# Designing a minibinder against lumazine synthase

The target is 6,7-dimethyl-8-ribityllumazine synthase from Balneolaceae, an enzyme of riboflavin biosynthesis.

Target sequence: MKNHRTLKASVEDPDSTIGIVVAKWNSFITDELLAGALEVLHQKGIEDERVVVVRCPGAYEIPFIARQLLPKVDGVITLGAVIRGDTPHFHYVCDAANRGITELNIQGNKPVVFGVLTTDNIEQAQQRAGIVESGKGNKGAEAALALLEMIDLNHQISQL

The binder is a 63-residue protein with three helices.

Starting design: GEEKRRIRADFMRVFRVLYEQRKRVSAERAERILRAFADDNAEYFPDDGDRLIAALIDRYINN

Modelled complex:
Amino acid sequence: MKNHRTLKASVEDPDSTIGIVVAKWNSFITDELLAGALEVLHQKGIEDERVVVVRCPGAYEIPFIARQLLPKVDGVITLGAVIRGDTPHFHYVCDAANRGITELNIQGNKPVVFGVLTTDNIEQAQQRAGIVESGKGNKGAEAALALLEMIDLNHQISQL
Amino acid sequence: GEEKRRIRADFMRVFRVLYEQRKRVSAERAERILRAFADDNAEYFPDDGDRLIAALIDRYINN
Repeated sequence: MKNHRTLKASVEDPDSTIGIVVAKWNSFITDELLAGALEVLHQKGIEDERVVVVRCPGAYEIPFIARQLLPKVDGVITLGAVIRGDTPHFHYVCDAANRGITELNIQGNKPVVFGVLTTDNIEQAQQRAGIVESGKGNKGAEAALALLEMIDLNHQISQL
Repeated sequence: GEEKRRIRADFMRVFRVLYEQRKRVSAERAERILRAFADDNAEYFPDDGDRLIAALIDRYINN
């Protein structure tokens, strides 16, 4: 099959409006995820006034805020850091965030990308927030790139 | 008690990771990260958070 249509995303659409939900819990990590995401958006030409950042208490609250943002933006980046502790709270919070974000993508028509770290310890979170050299990059920056790609694919699909 | 000791141990663990990478992570960025941790946990740093951070950053700069 050589004549099928292949859609390729462009991440250089400066007219996109971007929502970011960032959890305040573990802000020493999530502030760095946010910085990484904002740097990518800037590098890709998204003007400051097209970015809406909302801080929420923890990762559990992310799906609600993302849902409230979706009518106002072209897509949402979700940023959080859930670090495993002594109790089952870790599993409840991770499950709530994952299921909520998945449901928003299934039931909606605008992308919501998962930039929530779920790690066994602080060191793993620092490695994934671009704080230290680890080869793992900044997951907030990666989420921003993924969102721009998904927004562009969504637009192209809508034109079919 | 136990929670305070755990939180302050976590703070020191955050510092150790930054310190190991101090040639790549600026003192300004390290200080911002430590202040964010202390602010998130302010009740466990009631009297000495600023002094502790200043001492750790001094060590960060001067080895």

The site spans two stretches of the target. One presents Ser27, Phe28 and Glu32, and the other runs from the helical Ile122, Glu123 and Gln126 into a loop at Gly130 to Glu133. The starting binder lays its first two helices across them.

Nothing here is measured in a lab: a model computes both the structures and the effect of each change. Every variant is made from the best design so far, the incumbent, and compared with it. Mutated residues always belong to the binder, and their contact partners to the target.

## The Gly130 to Glu133 loop and the Phe28 patch

Gln21, in the binder's first helix, rests against the target's Val132. What does Gln21→Asn do?

Prediction: Binding is greatly improved, and this variant becomes the incumbent. Asn21 hydrogen-bonds to the backbone of Glu133. Elsewhere, binder Val25 settles against Ile131, while binder Val17 leaves Glu123. Asparagine carries the same amide on a shorter side chain, which probably positions it better for the loop's backbone.

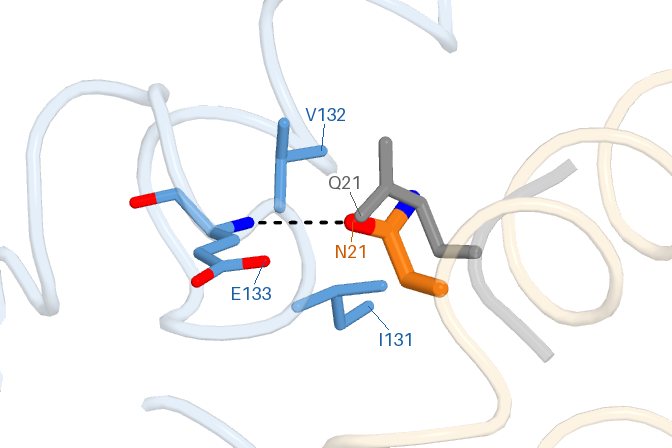
Gln21→Asn beside target Ile131, Val132 and Glu133, with the old side chain gray, the new one orange and target residues blue. Throughout, dashed lines are the polar contacts of just the one model drawn; the text follows the consensus of the predictions, so the two can differ.

In the first helix, Arg13 only grazes Glu123 and Gln126, and Arg16 has no stable partner. In the second, Phe37 lies against Phe28, and Asp40 hydrogen-bonds to Ser27, including its backbone. How does Arg13→Met + Arg16→Lys + Phe37→Leu + Asp40→His fare?

Prediction: Binding is sharply reduced, and the model finds no convincing placement for the binder. Losing an aromatic partner for Phe28 or the carboxylate beside Ser27 could be responsible, but the mutations cannot be separated.

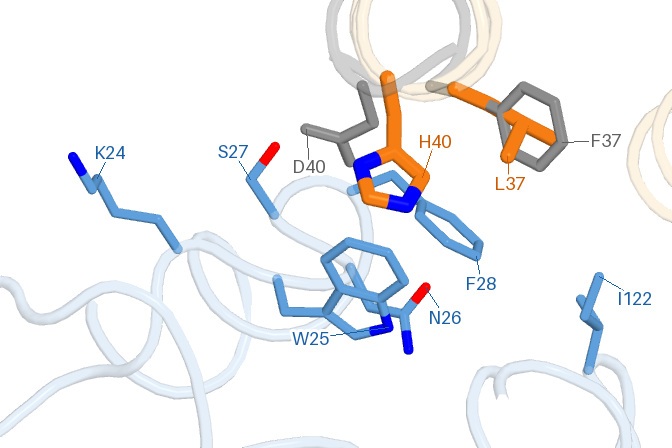
Asp40→His and Phe37→Leu, with target Lys24 to Phe28 and Ile122.

Val14 touches Phe28 and Ile122 and also meets Gln126, to which its backbone forms a hydrogen bond. Arg24, near the end of the same helix, leans on Glu133. What follows from Val14→Ile + Arg24→His?

Prediction: Binding is improved, and both mutations are carried forward. Ile14 keeps the same partners. His24 hydrogen-bonds to the backbone of Gly130 and sits against Ile131 and Glu133, while binder Asp40 loses some packing on Ser27. Isoleucine may fill the hydrophobic patch better, and the compact histidine may fit the loop better; either could supply the gain.

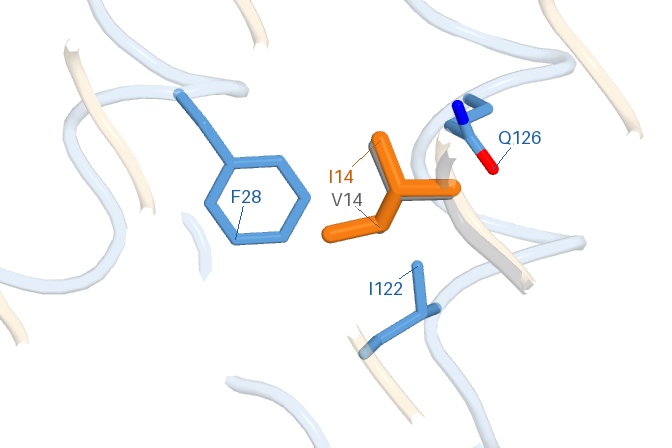
Val14→Ile with target Phe28, Ile122 and Gln126.

Asn21 now touches Val132 as well as bonding to the Glu133 backbone, and Ala36 in the second helix meets Phe28. What about Asn21→His + Ala36→Val?

Prediction: The pair reduces binding. His21 still touches Val132 but lacks the hydrogen bond, and Val36 reaches Ser27 as well as Phe28. Binder His24 loses its bond to Gly130, Val25 moves from Ile131 to Val132, and Arg6 loses a salt bridge with target Asp86. Binder Val17 and Glu20 approach Glu123, the latter bringing like charges together. The binder appears to shift, giving up useful hydrogen bonds at the loop.

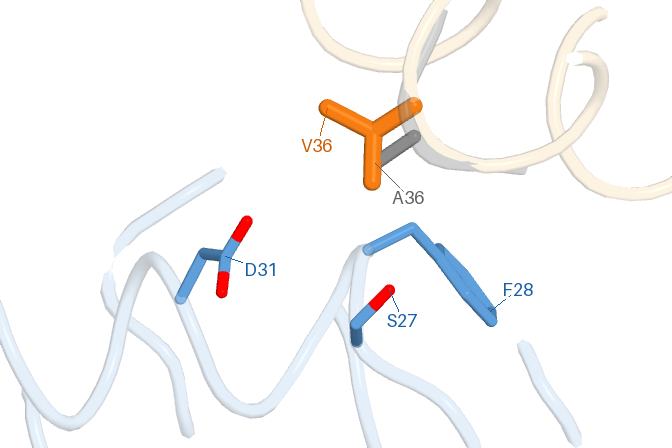
Ala36→Val with target Ser27, Phe28 and Asp31.

Leu18 brushes Gln126 and Ile131, Asn21 and His24 bond to the loop's backbone, and Ala36 faces Phe28. What happens with Leu18→His + Asn21→Phe + His24→Gln + Ala36→Tyr?

Prediction: There is a large reduction in binding, with no reliable docked structure. Phenylalanine cannot make asparagine's side-chain hydrogen bond, and tyrosine may crowd Phe28, though neither effect is tested alone.

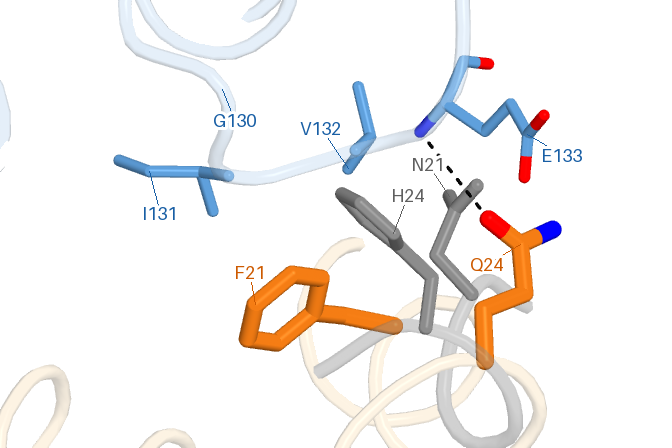
His24→Gln and Asn21→Phe beside target Gly130 to Glu133.

## Around Glu32 and Ser27

Arg29, in the second helix, forms a salt bridge with Glu32 and a hydrogen bond to the Gly130 backbone. Arg13 skims Glu123 and Gln126, Val17 touches Gln126, and Phe37 touches Phe28. What is the effect of Arg13→Tyr + Val17→Trp + Arg29→Asn + Phe37→Tyr?

Prediction: Binding is strongly reduced, and the binder's position becomes uncertain. A short, neutral asparagine cannot reproduce the salt bridge, and the new aromatic side chains may be hard to accommodate.

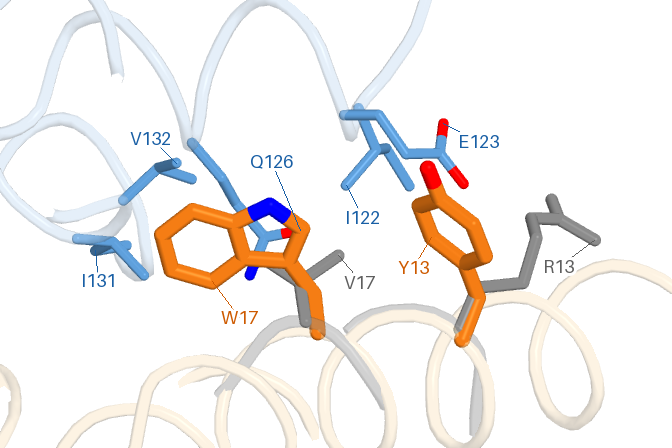
Val17→Trp and Arg13→Tyr, laid onto the earlier design's pose, with target Ile122, Glu123, Gln126, Ile131 and Val132.

Asn21 bonds to the backbone of Glu133, while Arg29 links Glu32 and Gly130. How does the target respond to Asn21→Glu + Arg29→Glu?

Prediction: Again binding is greatly reduced, and no dependable complex emerges. Each mutation puts a negative charge near a target glutamate, so repulsion may compound the loss of the original bonds.

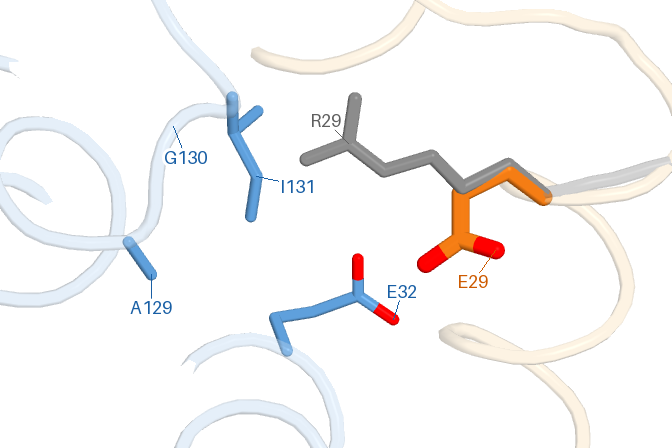
Arg29→Glu, laid onto the earlier design's pose, with target Glu32, Ala129, Gly130 and Ile131.

Ala27, at the start of the binder's second helix, has no lasting contact with the target. Asp40, at the other end, hydrogen-bonds to Ser27 and its backbone. Where does Ala27→Pro + Asp40→Glu lead?

Prediction: Improved binding makes this the new incumbent. Glu40 lies against Trp25 and hydrogen-bonds to the backbone of Asn26 and Ser27, so its extra length seems to bring more of that stretch within reach. Pro27 stays off the target, but proline often suits the start of a helix and may contribute too.

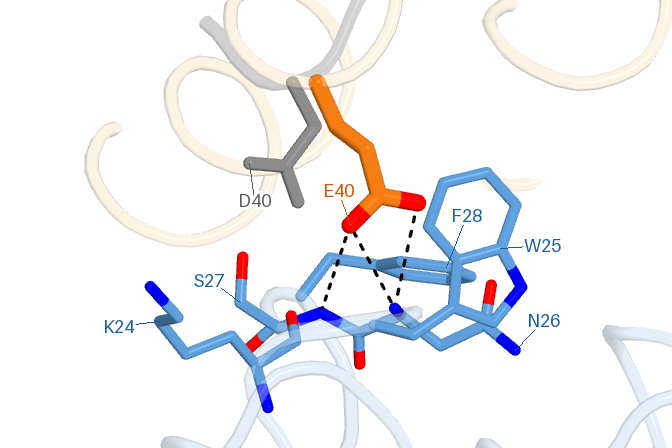
Asp40→Glu beside target Lys24 to Phe28.

## The rim and the central contacts

Ala38 lies in the second helix without a steady target partner. Does Ala38→Val matter?

Prediction: Binding is essentially unchanged, and the incumbent stays. Val38 finds no partner either, which probably explains why the added bulk has so little effect.

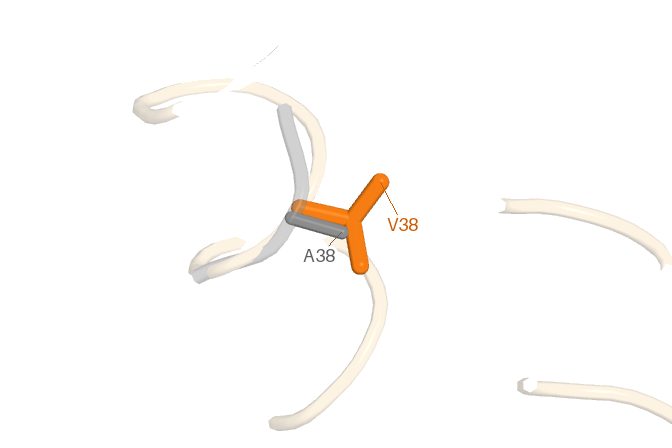
Ala38→Val, with no target residue close enough to be drawn.

Asp10 touches Ile122, Ile14 sits on Phe28 and Ile122, and Asn21 bonds to the loop. Ile33, in the second helix, contacts Phe28, Glu32 and Ile131. What comes of Asp10→Ser + Ile14→Leu + Asn21→Ile + Ile33→Leu?

Prediction: A steep reduction in binding leaves the model unsure where the binder sits. Ile21 has no polar group for the loop, and leucine, though as large as isoleucine, branches differently and may pack less well. The individual costs are unknown.

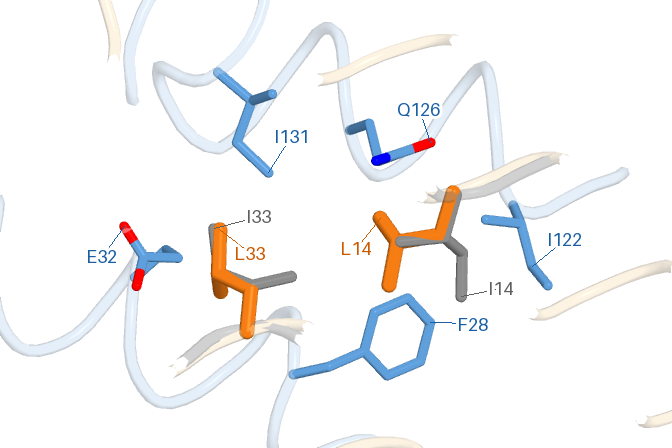
Ile14→Leu and Ile33→Leu, laid onto the earlier design's pose, with target Phe28, Glu32, Ile122, Gln126 and Ile131.

Arg6, early in the first helix, forms a salt bridge with Asp86, whereas Arg51 in the third helix has no regular target contact. What does Arg6→Lys + Arg51→Glu bring?

Prediction: Binding is about the same, so neither mutation is adopted here. Lys6 preserves the salt bridge and Glu51 remains off the interface. Either positive side chain seems adequate for Asp86.

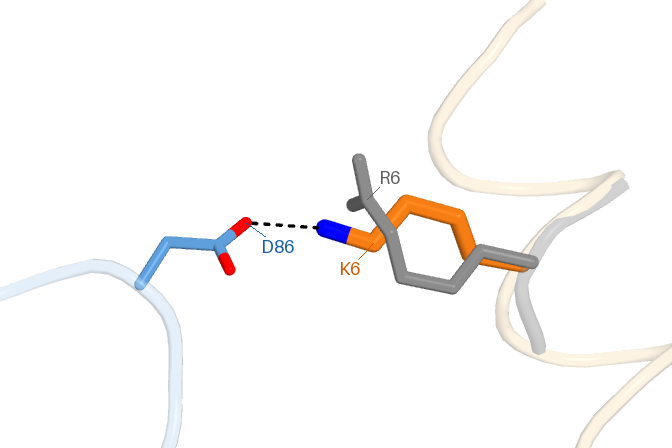
Arg6→Lys with target Asp86.

Ile14 nestles against Phe28 and Ile122, its backbone bonded to Gln126. What if the only mutation is Ile14→Ser?

Prediction: This single change greatly reduces binding, and the model can no longer place the binder with confidence. Serine is small and polar, so it probably leaves uncovered a greasy patch that both valine and isoleucine can occupy.

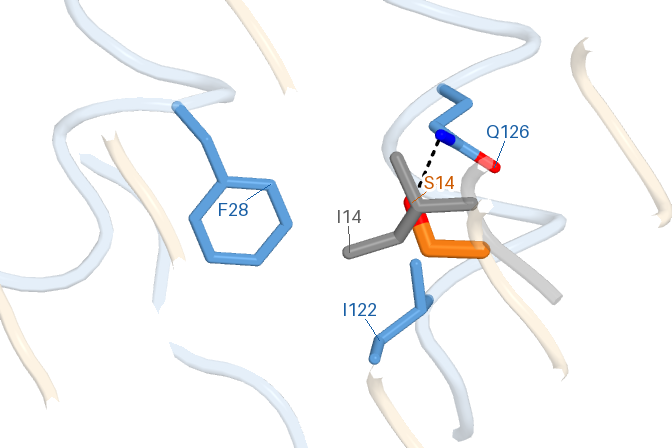
Ile14→Ser with target Phe28, Ile122 and Gln126.

Arg29 still pairs with Glu32 and bonds to the Gly130 backbone. What does Arg29→Ser do on its own?

Prediction: Binding is reduced by a wide margin. Ser29 makes no stable contact. Although binder Glu40 gains a hydrogen bond to Ser27, the first helix loses a salt bridge from Arg13 to Glu123 and the hydrogen bonds from Ile14 to Gln126 and Asn21 to Glu133. By spanning both stretches of the site, arginine seems to steady the whole binder.

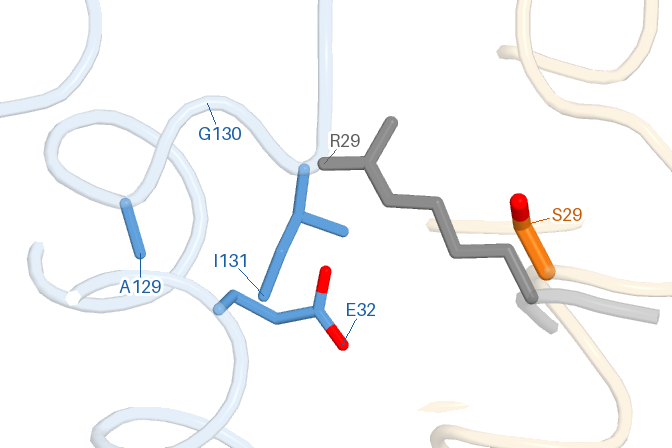
Arg29→Ser with target Glu32, Ala129, Gly130 and Ile131.

## Asp86, Glu32 and the Trp25 loop

Arg6 pairs with Asp86. Tyr19 in the first helix, Asn41 in the loop after the second and Tyr60 in the third have no consistent target contacts. How does Arg6→Lys + Tyr19→Phe + Asn41→His + Tyr60→Ile compare?

Prediction: Binding is improved, and all these mutations enter the incumbent. Lys6 keeps the salt bridge, Phe19 and Ile60 stay clear of the target, and His41 now rests on Trp25. That contact between rings is a plausible source of the gain, especially as the earlier variant with Lys6 shows no change, but effects within the binder's fold cannot be excluded.

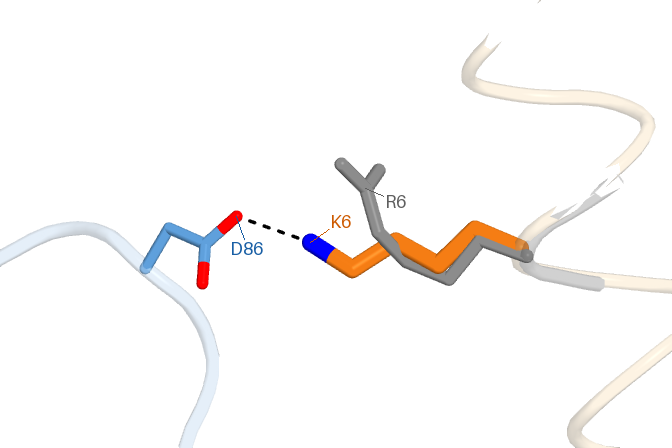
Arg6→Lys beside target Asp86.

Arg29 lies along Glu32, pairing with its charge and bonding to Gly130, while Phe37 meets Phe28. What is the result of Arg29→Gln + Phe37→Leu?

Prediction: Binding is heavily reduced, with no trustworthy arrangement of the complex. Glutamine can donate hydrogen bonds but lacks arginine's charge and reach. Given the serine result, losing Arg29 may be explanation enough, so the cost of Leu37 remains open.

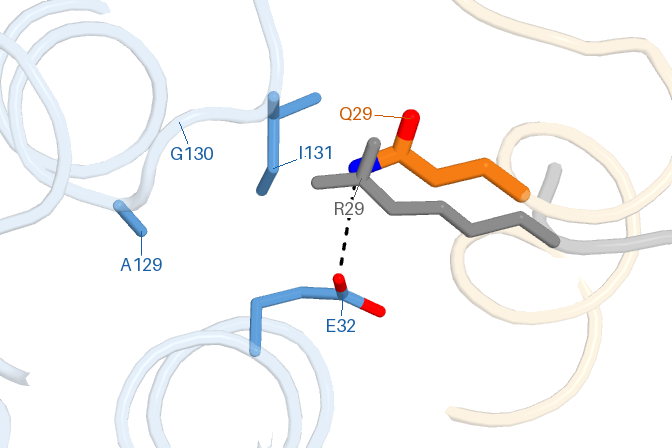
Arg29→Gln with target Glu32, Ala129, Gly130 and Ile131.

Glu40 lies against Trp25 and bonds to the backbone of Asn26 and Ser27. What does Glu40→Leu change?

Prediction: The reduction in binding is large. Leu40 only touches Asn26, while binder Ile33 loses Phe28 and His41 loses Trp25. Unlike aspartate or glutamate, leucine cannot accept hydrogen bonds with its side chain, and without them the second helix appears to loosen.

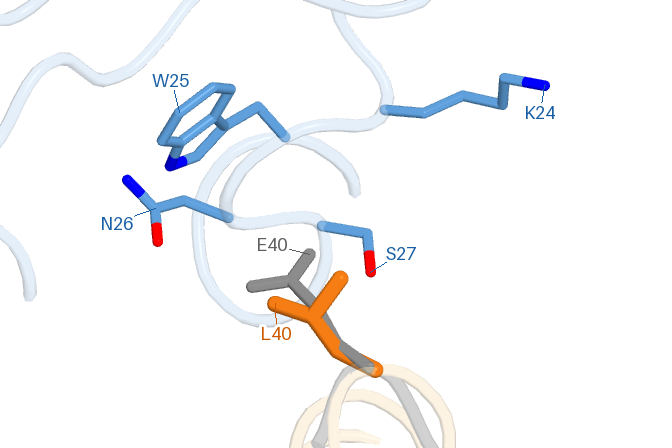
Glu40→Leu beside target Lys24 to Ser27.

Glu3, near the binder's N-terminus, has no steady partner. What about Glu3→Met?

Prediction: Binding is effectively unchanged, and the mutation is not kept. Met3 also stays off the target. The salt bridge from binder Lys6 to Asp86 disappears, suggesting that this peripheral pair contributes little.

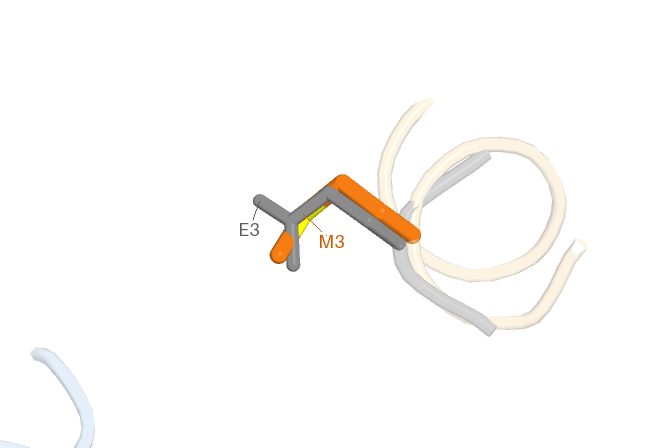
Glu3→Met, with no target residue near enough to be drawn.

## What this target wants

The best design carries Arg6→Lys + Val14→Ile + Tyr19→Phe + Gln21→Asn + Arg24→His + Ala27→Pro + Asp40→Glu + Asn41→His + Tyr60→Ile. Its predicted binding is greatly improved over the start, and its interface is modelled with confidence.

Final design: GEEKRKIRADFMRIFRVLFENRKHVSPERAERILRAFADEHAEYFPDDGDRLIAALIDRIINN

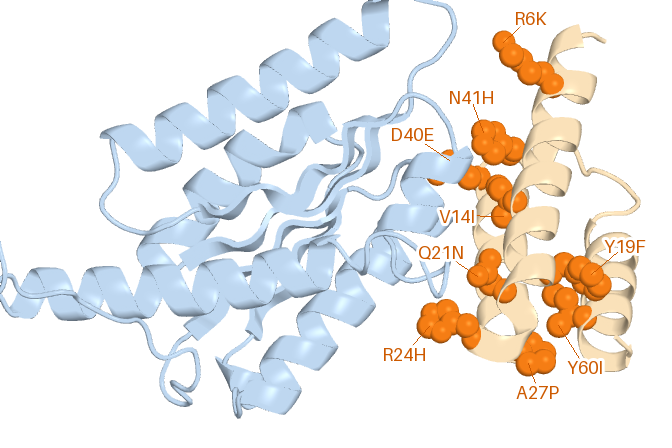
The whole final complex, with the target pale blue, the binder pale orange and side chains that differ from the start as orange spheres.

The predictions favor a hydrophobic center held by well-placed polar side chains. Single mutations give the clearest evidence: binder position 14 needs a hydrophobic residue such as isoleucine against Phe28 and Ile122, position 21 suits asparagine at the Glu133 backbone, position 29 wants arginine between Glu32 and Gly130, and position 40 wants a carboxylate such as glutamate at the backbone around Ser27.

With less certainty, they favor histidine at binder position 24 against the Gly130 loop, histidine at 41 against Trp25, and keeping Ile33, Ala36 and Phe37 around Phe28. Binder positions 3, 6, 38 and 51 appear tolerant of the changes tried.

The changes to avoid are a small polar residue at 14, loss of the arginine at 29 and a hydrophobic replacement at 40. Negative charges facing the target's glutamates and bulkier residues at 21 or 36 also look unfavorable, though those new side chains appear only in combination with other mutations.